The starting design is a nanobody that sits on a helical face of FliS, a bacterial flagellar protein, and reaches it almost entirely through CDR3. Binder Leu101, Phe104, Pro108 and Met109 lie against a largely hydrophobic patch that includes the target's Ile52, Leu56, Ile59, Phe62, Trp85 and Leu89. Around this patch, binder Asp99 pairs with target Arg55, binder Arg27 and Arg100 pair with target Glu51, and binder Arg105 and Ser106 hydrogen-bond to target Glu88.

FliS target: MVLLFEGAVRFLERARLALESRDTAAFHHNLNRADAILDELLATLDLSQGEIASRLQGIYVFCKRQLADARLARDSAAVARVARWLRELGEAFDAASRTLRSETGAHAPGGAVRA

Starting nanobody: QVQLQESGGGLVQAGGSLRLSCTASGRTISTLAVGWFRQAPGKEREFVATVSSSGGSTDYADSVKGRFTISRDNAKNTVYLQMNSLKPEDTAVYYCAADRLEGFRSEPMFQYWGQGTQVTVSS

Structure prediction before any mutation:
């Protein structure tokens, strides 16, 4: 999961560089790669998992819409914003994963229960 | 559904202090990260501070570090922003925001929003 976020960010950074070098084909190619990662993230969501999954769906759809608008406008700043949001999200996932390991391993008084 | 209500705004002289409160209703705030944002006239809304749901992690915009402190009282379903050493540049509408996910500094990443409270810092 975190690797998918990092991959999307990397493609969006390449898309920004392509705009700076006026490489239209590379711009669209890298946006397509980032969009495909968002599609993979959406496809792996299990909405029966409740509020967190629904919230993630909303964020992924919002990011896809923002990239579609940025593509149309050739808007480097908009691409950078989406990259920042996906980086924040990847960091949030990483932090939540570390917190869960700490709670189940270090601080759960009743529990050596591990998932 | 959670409803957020800010309070504690007002007029204060430069160098003064204010404490903003954000009280939630409809749901306990204990599972939500909470952030403060502000919007000065003619500017985009900008990040100010955030606190994790446990209260164990905080983050601040560089412009307010050392002057502002975010804290939470889950028993009162309330988050506070203590603002010290206020400057005219701190004049803005301050918004409370919350989300189930944590670690965000970006406005679109917060699901729930209050209506805002005005803070005016006179020179």
């Amino acid at each position: 999961m975190v690797l998918l976020f990092e991959g999307a960010v990397r493609f969006l950074e390449r898309a920004r560089l392509a705009l700076e070098s006026r490489d239209t084909a590379a711009f669209h190619h890298n946006l397509n790669r980032a969009d495909a990662i968002l599609d993979e993230l959406l496809a792996t969501l299990d909405l029966s998992q409740g509020e967190i999954a629904s919230r993630l769906q909303g964020i992924y759809v919002f990011c896809k819409r923002q990239l579609a608008d940025a593509r149309l406008a050739r808007d480097s700043a908009a691409v950078a914003r989406v990259a920042r949001w996906l980086r924040e999200l990847g960091e949030a996932f990483d932090a939540a994963s570390r917190t869960l390991r700490s709670e189940t391993g270090a601080h759960a008084p009743g529990g050596a229960v591990r998932a | 559904q959670v409803q957020l209500q800010e309070s504690g705004g007002g007029l204060v002289q430069a160098g003064g202090s204010l404490r903003l409160s954000c009280t939630a209703s409809g749901r306990t705030i204990s599972t939500l990260a909470v952030g403060w944002f502000r919007q000065a006239p003619g500017k985009e809304r900008e990040f100010v501070a955030t606190v994790s749901s446990s209260g164990g992690s905080t983050d601040y915009a560089d412009s307010v570090k050392g002057r502002f402190t975010i804290s939470r009282d889950n028993a009162k379903n309330t988050v506070y922003l203590q603002m010290n050493s206020l400057k005219p540049e701190d004049t803005a509408v301050y918004y409370c925001a919350a989300d189930r996910l944590e670690g965000f500094r970006s406005e679109p990443m917060f699901q729930y929003w209050g209506q805002g409270t005005q803070v005016t810092v006179s020179s």

Numbering runs sequentially along each chain and follows no antibody scheme. Every structure and every change in binding here is computed, not measured. Each design makes its swaps in the best binder so far, the parent sequence, and is compared with it.

## Design 1: Asp99Ile and Arg100Tyr

The predicted effect of Asp99Ile with Arg100Tyr on affinity is severely detrimental. In the parent, Asp99 forms a salt bridge with target Arg55 and Arg100 forms one with target Glu51. Neither replacement is charged, and the variant finds no reliable binding position. Lost charge pairing is a plausible cause, though the swaps cannot be separated.

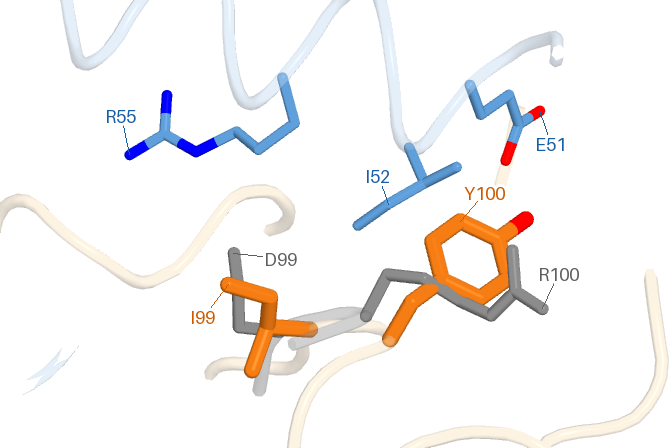
Asp99Ile and Arg100Tyr beside target Glu51, Ile52 and Arg55, with old side chains in gray, new ones in orange and target residues in blue. In every panel, a dashed line is a polar contact in that particular model; a bond that most other predictions lack is treated as absent in the text.

## Design 2: Asp99Asn and Ser106Phe

All told, the Asp99Asn, Ser106Phe variant is predicted to bind much more weakly. Asparagine keeps aspartate's shape but lacks the charge that complements target Arg55, while phenylalanine replaces a hydroxyl bonded to target Glu88 with a bulky ring. Either could be responsible, and there is no dependable model of the complex to consult.

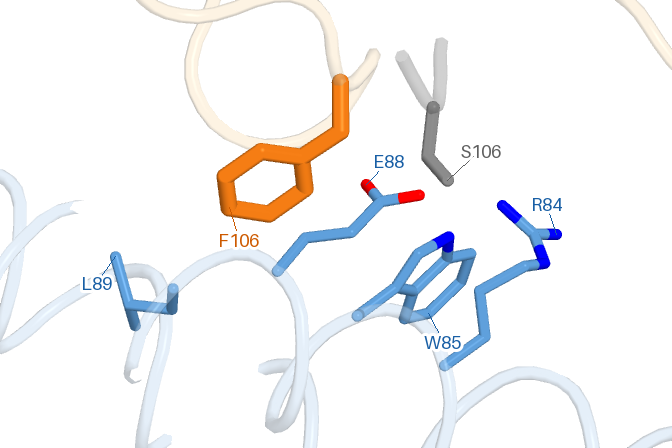
Ser106Phe with target Arg84, Trp85, Glu88 and Leu89.

## Design 3: Ser54Asp and Arg100Ile

Together, Ser54Asp and Arg100Ile boost predicted affinity. Binder position 54, in CDR2, makes no lasting contact before or after. Ile100 gives up the salt bridge to target Glu51 but packs against that residue, Ile52 and Arg55, and the backbone of binder Pro108 gains a hydrogen bond to Arg55. A compact hydrophobic group may suit the carbon stems of these charged residues, although neither swap is tested alone. Both enter the parent sequence.

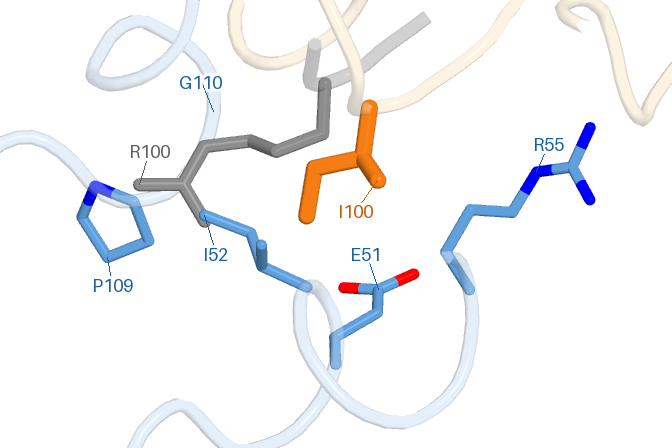
Arg100Ile with target Glu51, Ile52, Arg55, Pro109 and Gly110.

## Design 4: Phe110Val

Introduced into the binder, Phe110Val gives a predicted affinity that is badly compromised. Old and new side chains alike only graze target Arg55. Elsewhere, though, binder Phe104 loses its packing on target Glu88, Leu89 and Ala92, even as the Met109 backbone gains a hydrogen bond to Arg55. I infer that Phe110 helps hold CDR3 in shape.

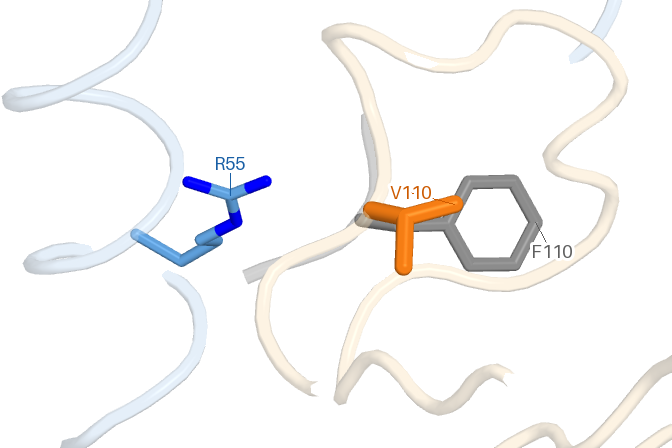
Phe110Val next to target Arg55.

## Design 5: Pro108Phe

The expected effect of Pro108Phe on affinity is detrimental. Like proline, phenylalanine lies against target Phe62 and Trp85, and it also reaches Ile59. However, its backbone no longer bonds to target Arg55, and binder Met109 comes away from Trp85. The ring may be too bulky to fit without disturbing its neighbor.

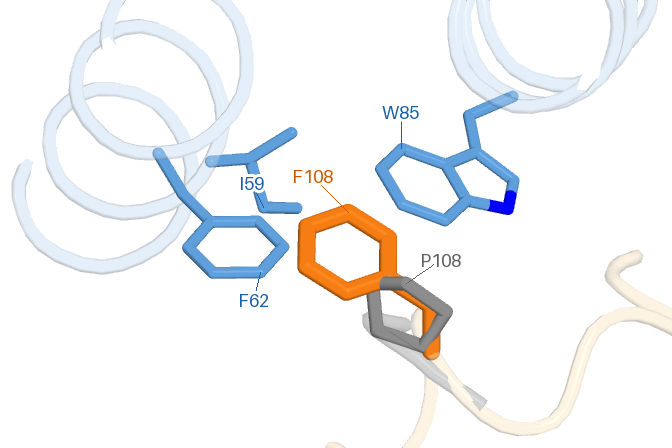
Pro108Phe among target Ile59, Phe62 and Trp85.

## Design 6: Gly103Ser

The Gly103Ser variant binds more weakly in the prediction. Glycine just brushes target Glu88, serine makes no persistent contact, and the binder's Met109 backbone picks up a hydrogen bond to target Arg55. These small differences do not explain the loss.

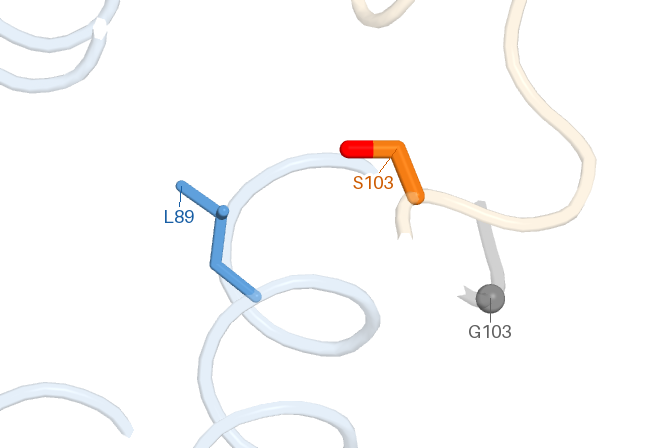
Gly103Ser near target Leu89, with the old binder laid onto the new pose.

## Design 7: Ser106Val and Phe110Tyr

Ser106Val and Phe110Tyr sharply compromise computed affinity. Val106 rests against target Trp85 and Glu88, but it has no hydroxyl to maintain serine's hydrogen bond to the carboxylate. Tyr110, like phenylalanine, hardly reaches target Arg55. The lost bond is the visible suspect, but design 4 shows that position 110 can matter with little direct contact.

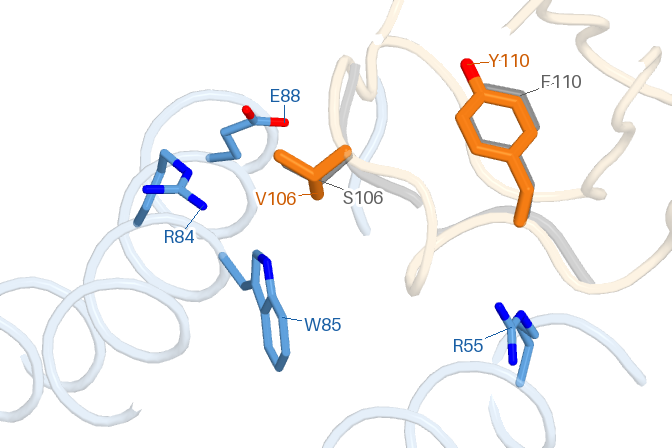
Ser106Val and Phe110Tyr with target Arg55, Arg84, Trp85 and Glu88.

## Design 8: Gly103Asn

With Gly103Asn in the binder, predicted affinity is improved. Asparagine skims target Glu88 just as glycine does, so the contacts offer no explanation. Asparagine adopts unusual turn conformations more readily than serine, which might account for their different outcomes, but that is conjecture. Asn103 joins the parent sequence.

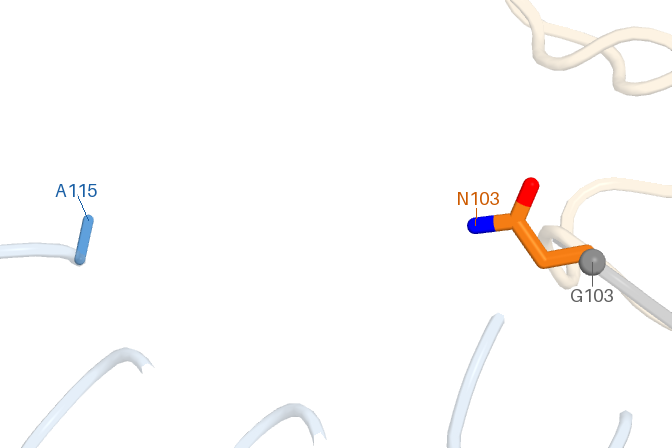
Gly103Asn with target Ala115.

## Design 9: Arg27Asp

No real effect on affinity is expected from Arg27Asp. This CDR1 residue loses its salt bridge to target Glu51 and makes no stable contact in its place. Meanwhile, binder Glu44 pairs with target Arg81, and binder Ser106 settles against target Trp85. Either the original bridge contributes little or these gains offset it. The parent keeps Arg27.

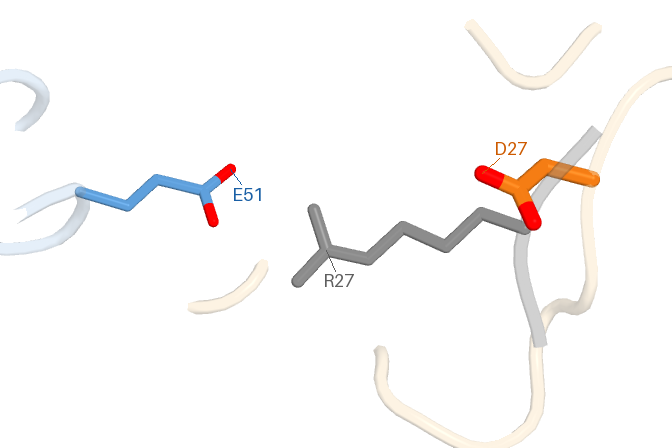
Arg27Asp and target Glu51.

## Design 10: Tyr112Asn

All told, the Tyr112Asn variant is predicted to bind far more weakly. Tyr112 makes only glancing contact with target Glu51, yet with asparagine there the binder cannot be placed with confidence. So light a contact hardly explains this, and I suspect the ring supports the base of CDR3.

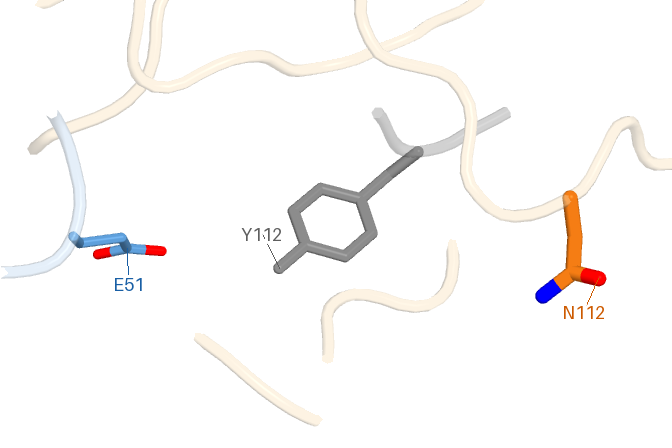
Tyr112Asn near target Glu51, with the variant laid onto the earlier design's pose.

## Design 11: Arg105Leu and Ser106Asp

The Arg105Leu and Ser106Asp swaps severely compromise predicted affinity. In the parent, both positions hydrogen-bond to target Glu88 through the backbone, and serine adds its hydroxyl. The variant yields no trustworthy complex. Removing a positive charge and adding a negative one beside a glutamate could be unfavorable, but neither swap is isolated.

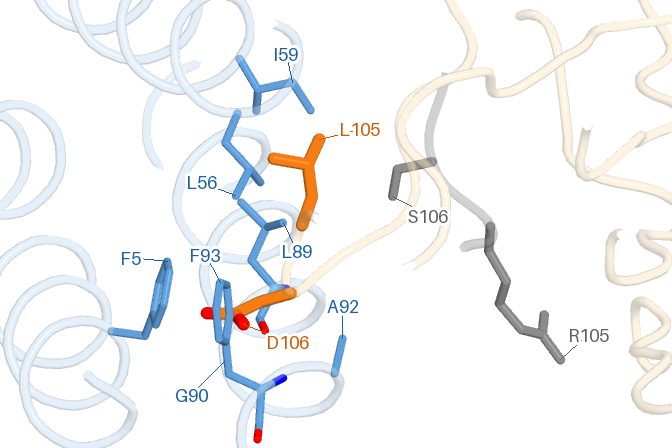
Arg105Leu and Ser106Asp with target residues including Leu56, Ile59, Leu89 and Phe93, the variant laid onto the earlier design's pose.

## Design 12: Ile100Leu and Phe110Ile

Introduced together, Ile100Leu and Phe110Ile give a much poorer computed affinity. No convincing arrangement emerges, so we cannot see whether leucine would keep isoleucine's packing on target Glu51, Ile52 and Arg55. Losing the ring at binder position 110 echoes design 4, though the change in branching at 100 may also count.

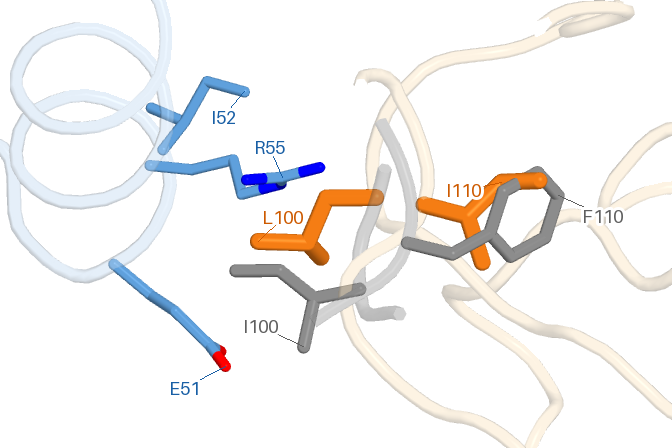
Ile100Leu and Phe110Ile with target Glu51, Ile52 and Arg55.

## Design 13: Leu101Phe and Ser106Arg

The predicted effect of Leu101Phe with Ser106Arg is strongly detrimental. The parent's Leu101 nestles against target Arg55 and Leu56, and its Ser106 bonds to target Glu88, whereas the variant's placement is uncertain. Arginine could in principle pair with that glutamate, but both swaps add bulk, and either might crowd the interface.

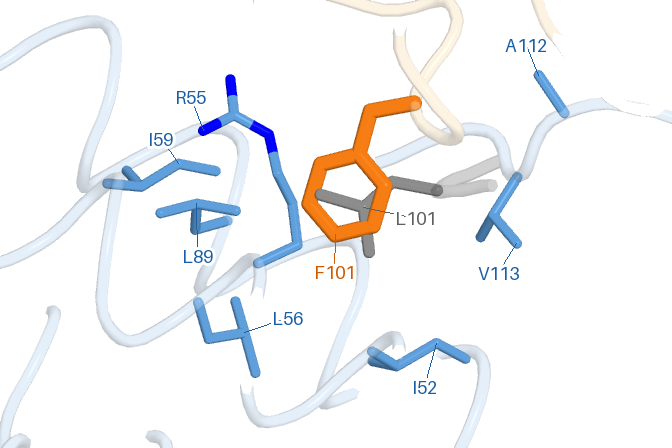
Leu101Phe among target residues including Ile52, Arg55, Leu56, Ile59 and Leu89.

## Design 14: Asp99Glu

The Asp99Glu variant is expected to bind more weakly. Glutamate keeps the salt bridge and packing with target Arg55, but the binder shifts. Its Phe104 leaves target Ala92, its Met109 leaves target Leu89, and the backbone bond to Arg55 passes from Pro108 to Met109. The extra methylene apparently preserves the charge pair at the expense of the surrounding fit.

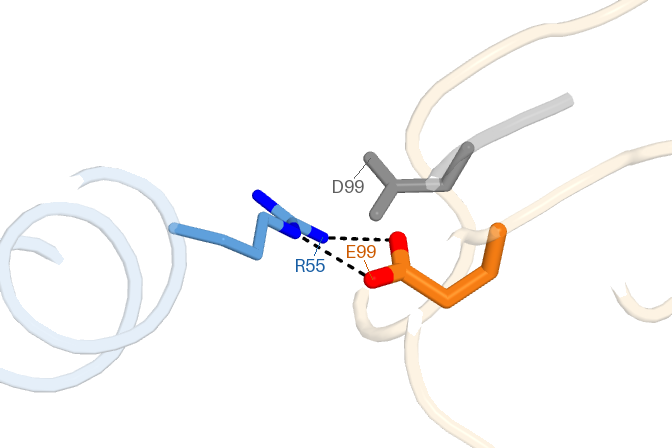
Asp99Glu facing target Arg55.

## Design 15: Leu101Tyr

The Leu101Tyr swap greatly compromises predicted affinity. Tyrosine keeps leucine's contacts with target Arg55 and Leu56, adds packing on Ile52 and hydrogen-bonds to that residue's backbone. The binder's backbone bond to Arg55 again moves from Pro108 to Met109. The added contacts do not explain the loss, but an aromatic ring may be too large here, which would also fit design 13.

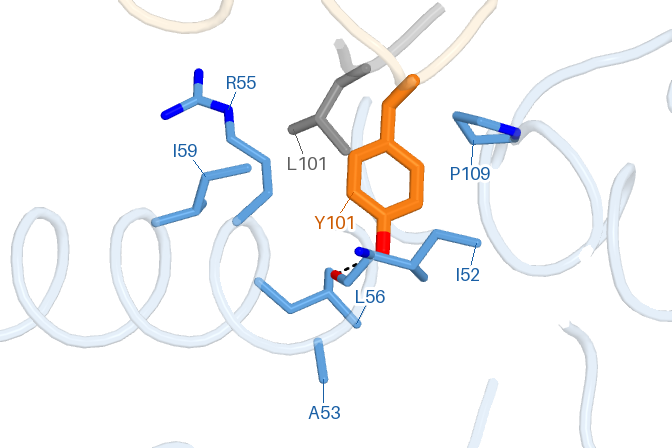
Leu101Tyr with target Ile52, Ala53, Arg55, Leu56, Ile59 and Pro109.

## Design 16: Ser53Lys and Met109Phe

Introduced into the binder, Ser53Lys and Met109Phe give an improved predicted affinity. Position 53, in CDR2, has no consistent target contact in either form. Phe109 keeps methionine's packing on target Ile59, Trp85 and Leu89 and extends it to Glu88. A broad, rigid ring plausibly fills this hydrophobic patch better, although a contribution from the lysine cannot be excluded. Both pass into the parent sequence.

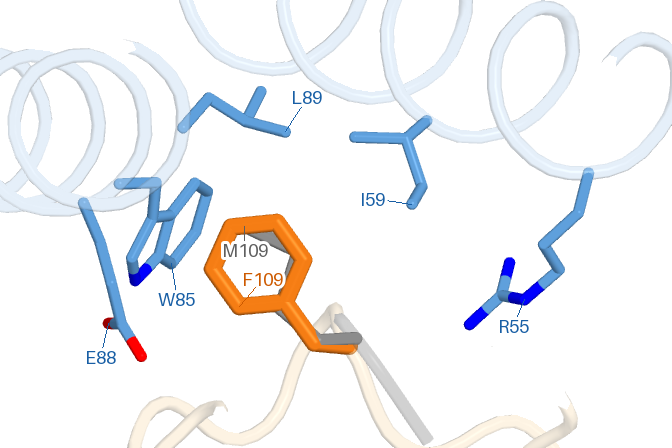
Met109Phe with target Arg55, Ile59, Trp85, Glu88 and Leu89.

## Design 17: Phe104Pro

The computed effect of Phe104Pro on affinity is detrimental. Phenylalanine spans target Glu88, Leu89 and Ala92, while proline manages only a light touch on Glu88. The likely cost is the hydrophobic surface left uncovered, perhaps compounded by proline's constraint on the backbone.

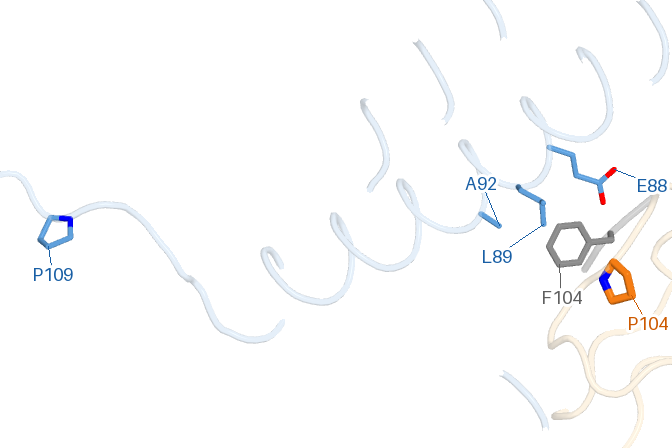
Phe104Pro with target Glu88, Leu89, Ala92 and Pro109.

## Design 18: Ser106Asp and Pro108Leu

All told, the Ser106Asp, Pro108Leu variant is predicted to bind about as well as the parent. Leu108 reproduces proline's packing on target Phe62 and Trp85 and its backbone bond to Arg55. Asp106 keeps the backbone bond to target Glu88 but trades serine's side-chain bond for a close approach of like charges. It also packs against and hydrogen-bonds to Trp85, while binder Leu101 gains contact with target Leu56. Gains and losses may cancel, and Asp106 evidently can be accommodated, which casts more suspicion on Arg105Leu in design 11. Neither swap is kept.

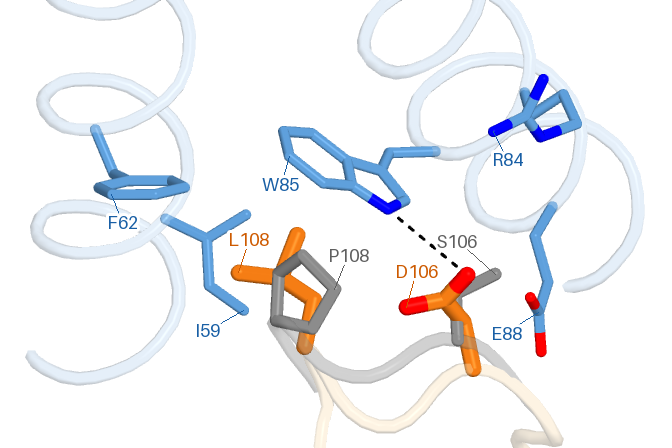
Ser106Asp and Pro108Leu with target Ile59, Phe62, Arg84, Trp85 and Glu88.

## Design 19: Phe104Lys and Pro108Gln

Phe104Lys and Pro108Gln heavily compromise predicted affinity. Lys104 still lies along target Glu88 and Leu89 but loses Ala92. Gln108 keeps target Trp85 but loses Phe62, and the backbone bond to target Arg55 moves to binder Phe109. Both swaps bring polar groups to hydrophobic surfaces, so either or both could be at fault.

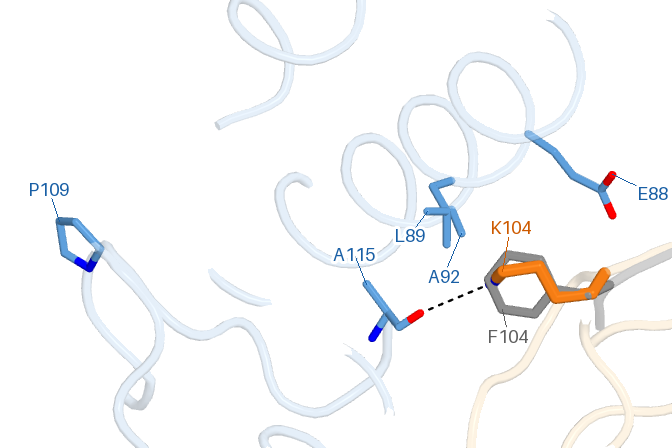
Phe104Lys with target Glu88, Leu89, Ala92, Pro109 and Ala115.

## The resulting nanobody

The best overall is design 16, which carries Ser53Lys, Ser54Asp, Arg100Ile, Gly103Asn and Met109Phe. Its interface is confidently modelled, and its predicted binding is far better than that of the starting design.

Final nanobody: QVQLQESGGGLVQAGGSLRLSCTASGRTISTLAVGWFRQAPGKEREFVATVSKDGGSTDYADSVKGRFTISRDNAKNTVYLQMNSLKPEDTAVYYCAADILENFRSEPFFQYWGQGTQVTVSS

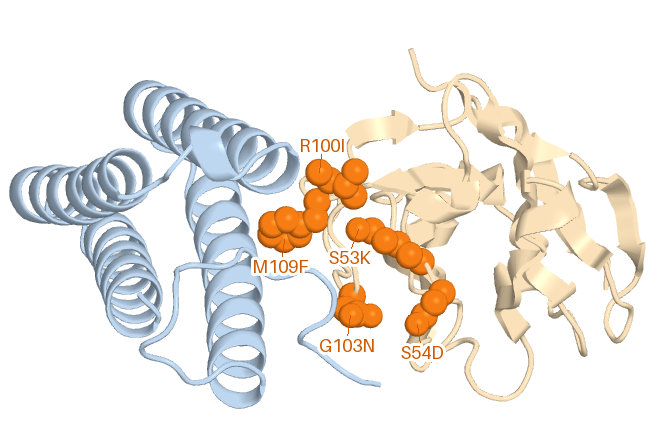
The whole final complex, with the target in pale blue, the binder in pale orange and side chains that differ from the start as orange spheres.

## What FliS wants from a binder

The predictions favor a CDR3 that covers the target's hydrophobic patch with well-fitted nonpolar side chains. That means phenylalanine at binder position 104 against target Leu89 and Ala92, phenylalanine at 109 against Ile59, Trp85 and Leu89, and proline, or possibly leucine, at 108 against Phe62 and Trp85. Beside target Arg55, they favor isoleucine at 100 and leucine at 101. Ile100 and Phe109 each arrive with a CDR2 swap, so their credit is inferred.

At the polar edges, the predictions favor the short acid Asp99 for target Arg55, and Arg105 with Ser106 for target Glu88. Asparagine is preferred at binder position 103 for reasons the contacts leave open, while Arg27's salt bridge appears dispensable.

They argue against aromatic rings at binder positions 101 and 108, lengthening or neutralizing Asp99, and giving up the ring at 104. They also argue against replacing Phe110 or Tyr112, which scarcely meet the target but may hold the loop in position.